Target, IP06473p from Diptera (possibly one domain of the protein): MIIQNRSPLIGHILRRCHRQAVESNAIKANLTAYFGKWPETEQKEFRQHMRIITDFISEPEEQQLHEEIEPYMSRLRYEFDHWDDAIHGFRETERKKWFPKNREILERVRQVAFDGAVMPYVHILDLAPDGVIKPHVDSTRYCGNTISGISLLSDSVMRLVRTDEQRYQQQSSGTATDPNSQGSEPDAAYRHQPEASLKNNFYADILLPRRSLYIMSHTARYKFTHEILAKEHSQFQGALVPRTRRISIICRNEP
Starting binder, a 64-residue minibinder: DDDDDDDDDMKEILRTFILSEMRKKFKPRFPDPGSRSDAYYILKQILYRMTLEELRDLWAFLRQ

Predicted structure:
Amino acid sequence: MIIQNRSPLIGHILRRCHRQAVESNAIKANLTAYFGKWPETEQKEFRQHMRIITDFISEPEEQQLHEEIEPYMSRLRYEFDHWDDAIHGFRETERKKWFPKNREILERVRQVAFDGAVMPYVHILDLAPDGVIKPHVDSTRYCGNTISGISLLSDSVMRLVRTDEQRYQQQSSGTATDPNSQGSEPDAAYRHQPEASLKNNFYADILLPRRSLYIMSHTARYKFTHEILAKEHSQFQGALVPRTRRISIICRNEP
Amino acid sequence: DDDDDDDDDMKEILRTFILSEMRKKFKPRFPDPGSRSDAYYILKQILYRMTLEELRDLWAFLRQ
Repeated sequence: MIIQNRSPLIGHILRRCHRQAVESNAIKANLTAYFGKWPETEQKEFRQHMRIITDFISEPEEQQLHEEIEPYMSRLRYEFDHWDDAIHGFRETERKKWFPKNREILERVRQVAFDGAVMPYVHILDLAPDGVIKPHVDSTRYCGNTISGISLLSDSVMRLVRTDEQRYQQQSSGTATDPNSQGSEPDAAYRHQPEASLKNNFYADILLPRRSLYIMSHTARYKFTHEILAKEHSQFQGALVPRTRRISIICRNEP
Repeated sequence: DDDDDDDDDMKEILRTFILSEMRKKFKPRFPDPGSRSDAYYILKQILYRMTLEELRDLWAFLRQ
């Protein structure tokens, strides 16, 4: 028998229980869904280099970060007609100076995610509810092998798609023993296949819970594009992942 | 020390505005995503080395 309870309290309790079950399963369960025919060795390597740490920050710590950021972000307009096709419906800034308690959070990111020098300017990206981050790869020449981000305000789904476009690929990882390949023709590999993002490729969806840290490095950073699914497409293994305004606190290492 | 903090805050604001305006010009000049990403990082390194006066002058030029 289906119990239809119209009490607001029962509805609140059921929503709270569902949220707690999802969060508990995320800690125990894999936050990654794999699609397509992954080579076993590459999937193992990807798991080592695409890490998600749930509840990396607490609710008070999220509020601390948001309170420091919001006065600066709220003065910016969202860019909806940005000429860069990769991102629209966003606003962004970079900060070097932080309040002491928030510097402690950023130091935890450095300790867990990075071995080398971290760029001193931390990137803050504010994505409107209807904003889009399309598939892309950060600069392979001017950004290091590791990107890490704290998710504020919203859950989201990151999609990583194996790319055939060689202009995104790290020259040293695939041909690392050839000293002549560094920087000599970074453009040569991608002049033939600009639209092959999802064709014949395997991909992964990563659930990014609110207040989690992702760490995307090496294989995941170089051989895959990454995107944040638009709110219309935001789901994980068939379950809706409502995406609202999302702030990312992004740290990158030096090349 | 207080003068340094005010300058740093204004530099952050100006760099944000300058980056936003300059990135609008990237697609016609750098048609592929890799070169646009490289240009973005190069531009940031240039802006980080600029003084407040230089950033103000650049912003005024972009607003013409």

The structures here are predictions, and every judgement of binding rests on scores computed from them, not on measurement. On the target, the site combines a short stretch of helix (Tyr72, Arg75), a strand running from Phe90 to Arg95, and surrounding loops. Its character changes from place to place. Glu79, Asp81, Asp84, Asp85 and Glu92 make one side acidic; Arg95 and Lys97 add positive charge nearby; Tyr121 and the loop from His136 to Cys143 offer aromatic and polar surface. The binder meets it with two helices joined by a loop. Helix 1 lies along the strand and the acidic loops, while helix 2 reaches the 136–143 loop and Glu94.

The first design combined R15L, R23H and K24W, all on helix 1. In the parent sequence, Arg15 hydrogen-bonded to and packed against target Tyr121, Arg23 formed salt bridges with Asp84 and Glu92, and Lys24 paired with Glu79 while resting on Trp83. The modelled interaction got much weaker, and the parent sequence was kept. No dependable arrangement emerged, so new contacts cannot be described. One likely factor is the loss of positive charge facing acidic residues, though the three changes cannot be separated.

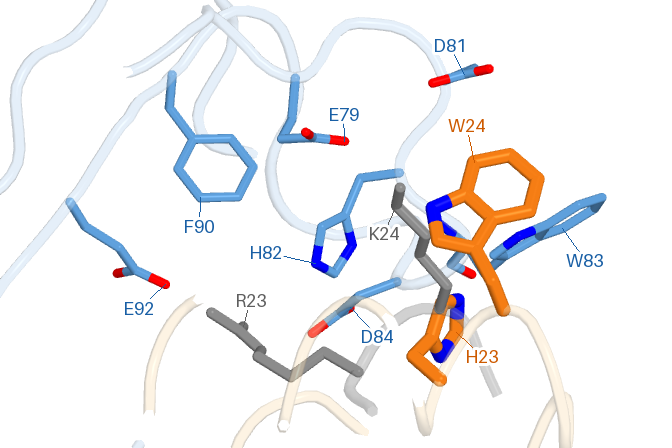
Changes R23H and K24W near target residues Glu79, Asp81, His82, Trp83, Asp84, Phe90 and Glu92, with the old side chains in gray, the new ones in orange and the target's residues in blue; the variant is laid onto the earlier design's pose. In every panel, a dashed line is a polar contact in that particular model; the discussion ignores those that don't recur across predictions.

Next came E12Q on helix 1 with P33N at the start of helix 2. Glu12 had packed on target Arg95 and formed a salt bridge with it; Pro33 had packed on Tyr168. This design ranked far higher, and both changes were carried forward. Gln12 now hydrogen-bonded to the backbone of Glu94 and packed there, whereas Asn33 had no lasting contact. Removing a negative charge beside Glu94 may have helped, but the pair was not tested separately.

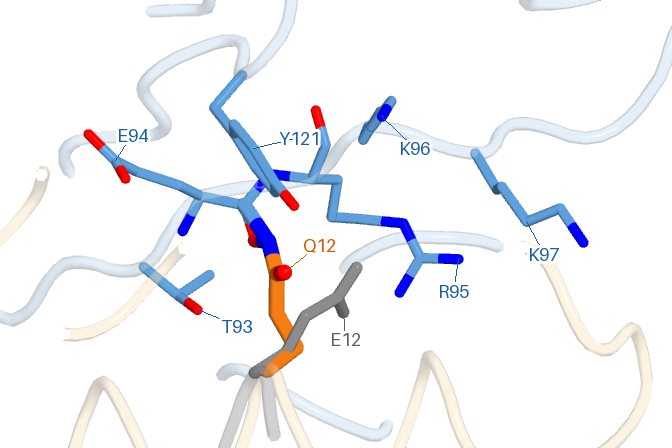
Change E12Q beside target residues Thr93, Glu94, Arg95, Lys96, Lys97 and Tyr121.

R23W and Y48F followed. In the new parent sequence, Arg23 made salt bridges with target Glu79 and Asp81, hydrogen-bonded to the backbone of Asp81, and packed across Asp81, His82 and Trp83. Tyr48, on helix 2, hydrogen-bonded to Glu94 and packed on Tyr121. The design ranked far lower and was set aside. Its predicted pose was too uncertain to interpret. Tryptophan cannot replace arginine's charge, and phenylalanine cannot make tyrosine's hydrogen bond; either loss could have contributed.

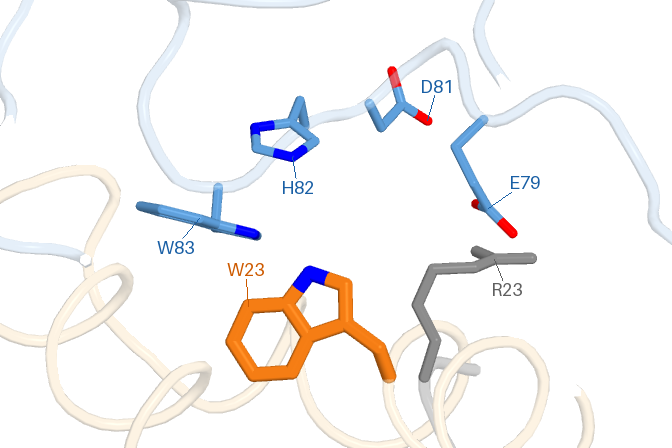
Change R23W beside target residues Glu79, Asp81, His82 and Trp83.

Another design paired R23G with K44S. Arg23 held the same acidic contacts, and Lys44 on helix 2 packed on target Glu94 and formed a salt bridge with it. The modelled interaction again became much weaker, leaving the parent sequence unchanged. No reliable new contacts could be read. Both changes removed a positive charge near acidic residues, a plausible shared cause.

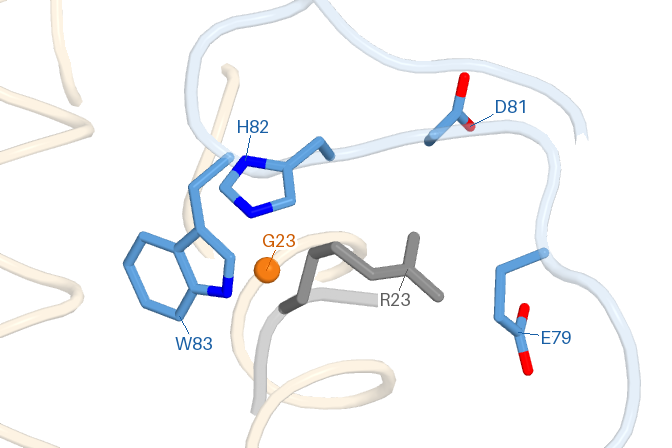
Change R23G beside target residues Glu79, Asp81, His82 and Trp83.

Position 23 changed again in R23Q, I42R and K44Y. Arg23 and Lys44 had the roles just described, while Ile42 packed on target Tyr142. The design ranked lower, a plain rather than drastic drop, and was not adopted. The binder shifted on the target. Gln23 only grazed Phe90 and Glu92, Tyr44 made slight contact with Glu94, and Arg42 packed on Tyr142 but sat close to the like-charged Arg141. New contacts from Asn33, Arg36 and Tyr40 did not make up the difference. Weaker charge pairing is a likely contributor.

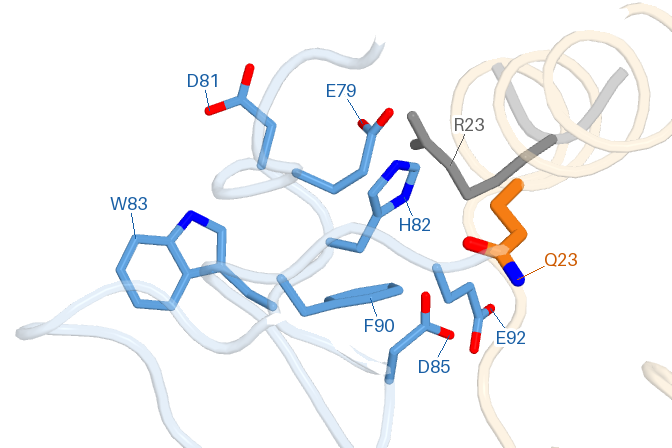
Change R23Q beside target residues Glu79, Asp81, His82, Trp83, Asp85, Phe90 and Glu92.

R15L and T16L then altered neighboring positions on helix 1. Arg15 had only a marginal contact with target Tyr121, while Thr16 packed on Leu76 and hydrogen-bonded to Thr93. The modelled interaction weakened greatly, and the parent sequence stood. Leu15 found no stable partner. Leu16 packed on Leu76, Glu92 and Thr93, but contacts from Gln12, Phe17 and Lys27 disappeared. Leucine at 16 could add greasy contact but could not keep threonine's hydrogen bond, which may have mattered.

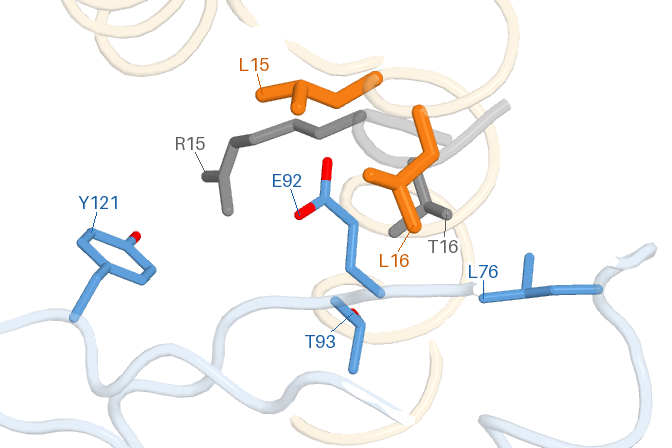
Changes T16L and R15L beside target residues Leu76, Glu92, Thr93 and Tyr121.

On helix 2, the next design carried D38N, Y40M and Y41S. Asp38 hydrogen-bonded to target Ser139 and packed on Tyr142; Tyr40 packed on Trp83; Tyr41 packed on Ser139, Tyr142 and Cys143. It ranked far lower and was dropped. The model gave no trustworthy pose. Serine is much smaller than tyrosine, so lost packing at 41 is a reasonable suspicion, but the other two changes may share the blame.

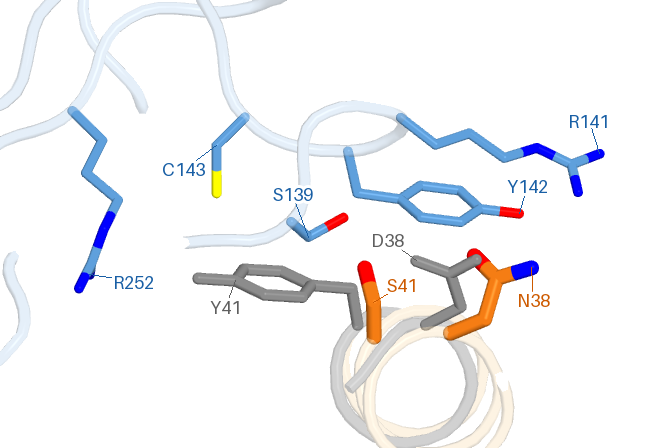
Changes Y41S and D38N beside target residues Ser139, Arg141, Tyr142, Cys143 and Arg252, with the variant laid onto the earlier design's pose.

Q12I, L19F and Y40W were tried together. Gln12 was bonded to the backbone of target Glu94, Leu19 made slight contact with Trp83, and Tyr40 packed on that same tryptophan. The outcome was a much weaker modelled interaction, so none was kept. The new side chains could not be placed with confidence. Isoleucine cannot hydrogen-bond through its side chain as glutamine can, which offers one possible reason.

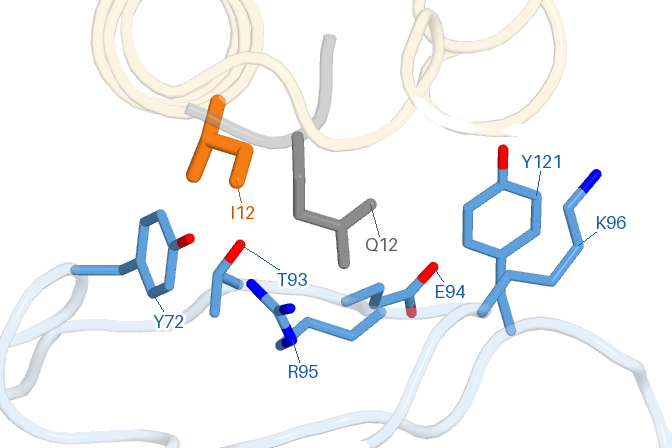
Change Q12I beside target residues Tyr72, Thr93, Glu94, Arg95, Lys96 and Tyr121.

K27S, in the loop between the helices, was joined by Y48F. Lys27 had formed salt bridges with target Asp81 and Asp85, bonded to the backbone of His82, and packed on Asp81, His82 and Trp83. Tyr48 still held Glu94 and Tyr121. The design ranked far lower, and the parent sequence remained. Ser27 kept only contacts with Trp83, including a hydrogen bond to its backbone; Phe48 packed on Tyr121 without bonding to Glu94. Lost charge at 27 and lost polarity at 48 both fit the result.

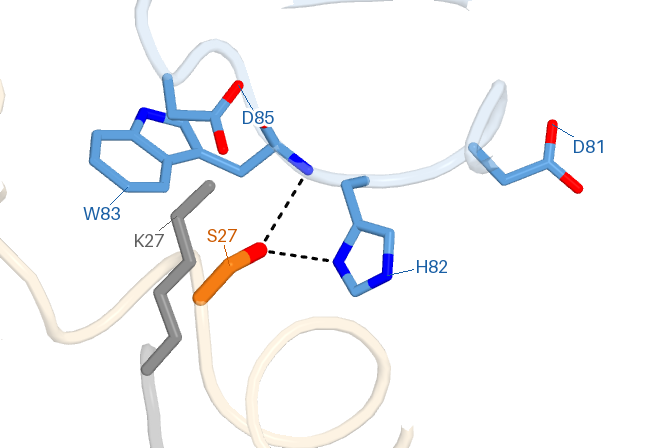
Change K27S beside target residues Asp81, His82, Trp83 and Asp85.

R23W returned, this time with K44Y. Arg23 was still paired with target Glu79 and Asp81, and Lys44 with Glu94. The modelled interaction got much weaker, and neither change was retained. No firm pose was available to show what replaced the old contacts. Two positive charges facing acidic residues had gone, which may explain part of the fall.

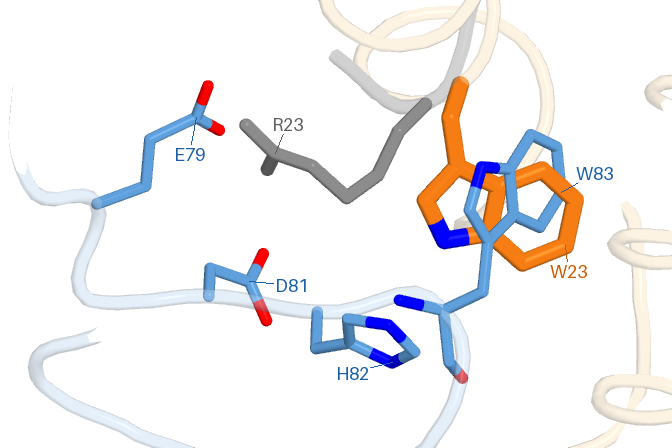
Change R23W beside target residues Glu79, Asp81, His82 and Trp83, with the variant laid onto the earlier design's pose.

The following design combined K24R with Y48R. Lys24 had only a glancing contact with target Glu79; Tyr48 hydrogen-bonded to Glu94 and packed on Tyr121. It ranked higher, and both changes entered the parent sequence. Arg24 made no lasting contact, but Arg48 formed a salt bridge with Glu94 and kept its packing on Tyr121. Gln12 also gained contacts with Tyr72, Thr93 and Arg95. Opposite charge at 48 suits Glu94, although the gain belongs to the pair.

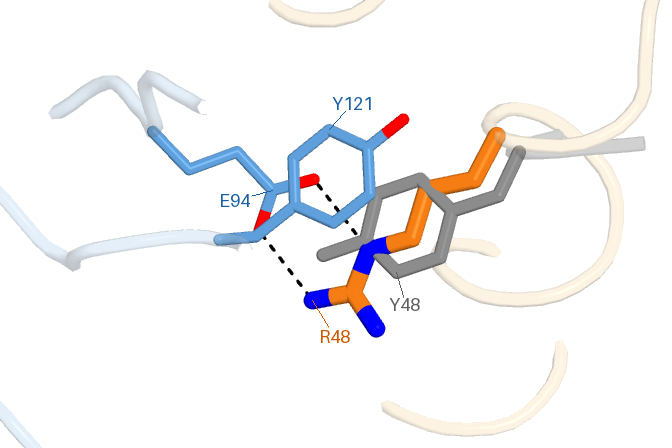
Change Y48R beside target residues Glu94 and Tyr121.

D8E and R48Y came next, the latter restoring tyrosine. Asp8, on helix 1, packed on target Lys97 and formed a salt bridge with it, while Arg48 held Glu94 and Tyr121. The design ranked level with the parent sequence, which was retained. Glu8 packed on Lys96 and Lys97, and Tyr48 regained its hydrogen bond to Glu94 and its packing on Tyr121. Both residues at 48 can satisfy Glu94 while offering bulk to Tyr121, consistent with the small difference.

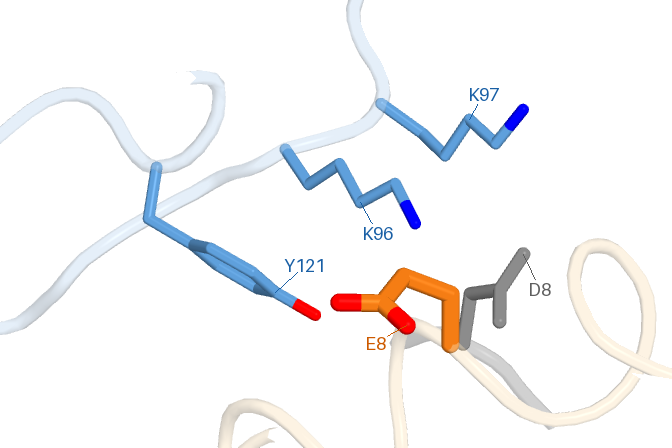
Change D8E beside target residues Lys96, Lys97 and Tyr121.

Three changes followed: D5Q on helix 1, and S37Q and I42F on helix 2. Before them, Asp5 scarcely reached target Lys97, Ser37 scarcely reached Ser139, and Ile42 had only a light contact with Tyr142. The modelled interaction got stronger, and all three were carried forward. In a shifted pose, Gln5 packed on Lys97 and bonded to its backbone. Gln37 bonded to the backbones of Val137 and Ser139 and packed on Asp138. Phe42 still touched Tyr142 only lightly. The longer, polar glutamines probably helped, but their shares cannot be separated.

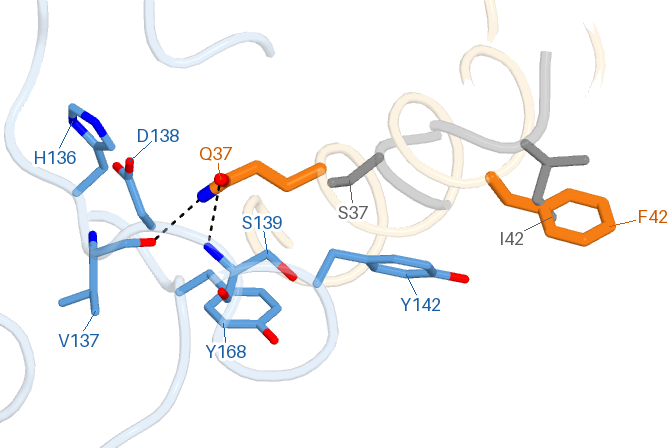
Changes S37Q and I42F beside target residues His136, Val137, Asp138, Ser139, Tyr142 and Tyr168.

F17R and R23A were made together on helix 1. Phe17 packed on target Arg75 and Leu76; Arg23 now formed salt bridges with Glu79 and Glu92 and packed on His82 and Phe90. The design ranked lower, so the parent sequence was kept. Arg17 barely met Arg75, and Ala23 packed on Trp83 as the pose moved. Gln5 and Gln12 lost hydrogen bonds. Like charges at 17 and Arg75, plus the missing charge at 23, are plausible causes.

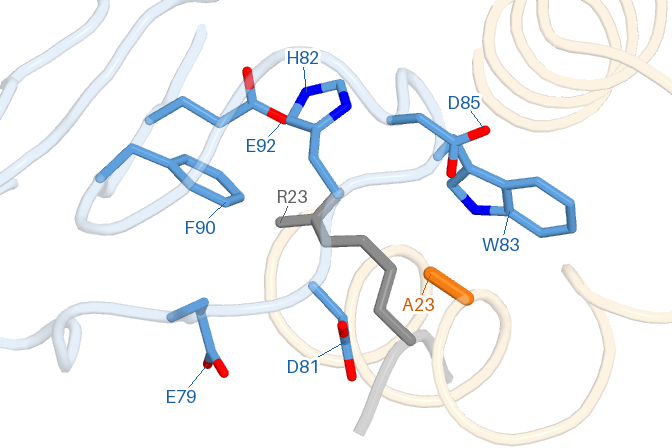
Change R23A beside target residues Glu79, Asp81, His82, Trp83, Asp85, Phe90 and Glu92.

R23Y was then combined with R29L in the connecting loop. Arg23 kept its acidic and packing contacts, while Arg29 had no stable target contact. The modelled interaction got much weaker, and the changes were rejected. Tyr23 bonded to target Asp81 and the backbone of His82 and packed on Asp81, His82 and Trp83; Leu29 remained without a partner. The pose shifted, and contacts from Gln5 and Gln12 were lost. Tyrosine's many contacts do not explain the size of the drop, though it cannot supply arginine's positive charge.

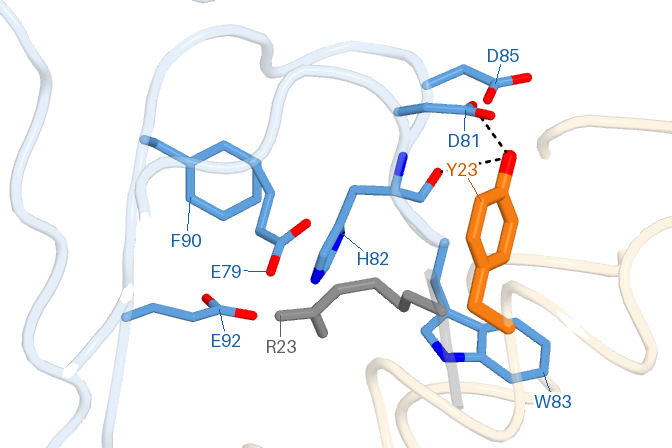
Change R23Y beside target residues Glu79, Asp81, His82, Trp83, Asp85, Phe90 and Glu92.

The best design overall was therefore the parent sequence carrying E12Q, P33N, K24R, Y48R, D5Q, S37Q and I42F. It ranked far above the starting binder, with a confidently predicted interface.

Best design: DDDDQDDDDMKQILRTFILSEMRRKFKPRFPDNGSRQDAYYFLKQILRRMTLEELRDLWAFLRQ

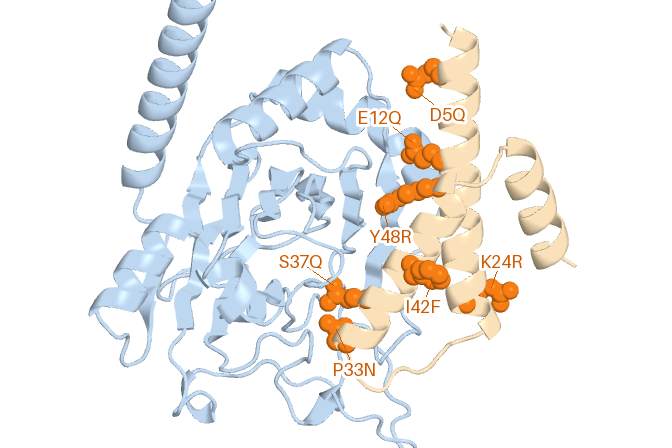
The whole complex of the best design, with the target in pale blue, the binder in pale orange and the side chains that differ from the starting binder as orange spheres.

For this target, the predictions favor a binder that matches each part of the site with its own chemistry. At position 23, arginine suits the acidic group around Glu79 and Glu92; histidine, tryptophan, glycine, glutamine, alanine and tyrosine all appeared in lower-ranked designs, though always with other changes. A positive residue at 27 also looks useful near Asp81 and Asp85. Position 48 favors a side chain that can both engage Glu94 and pack on Tyr121: arginine and tyrosine served about equally, while phenylalanine appeared only in weaker designs.

Polar glutamine is favored at 12, where it can meet Thr93, Glu94 and Arg95, and at 5 and 37, where it can bond to the target's backbone. Phe17 supplies packing against Arg75 and Leu76, and Tyr41 does so against Ser139, Tyr142 and Cys143. Thr16 combines packing with a hydrogen bond to Thr93, and Asp38 offers polar contact with Ser139. Arg15 is worth retaining beside Glu94 and Tyr121.

The predictions advise against giving up positive charge near the acidic loops, placing positive charge beside Arg75 or Arg141, or trading polar side chains for greasy ones along the strand. Because these changes were tested in combinations, each remains a guide to the next design rather than a settled rule. The separate effects at 24, 33, 42 and 44 are especially unclear.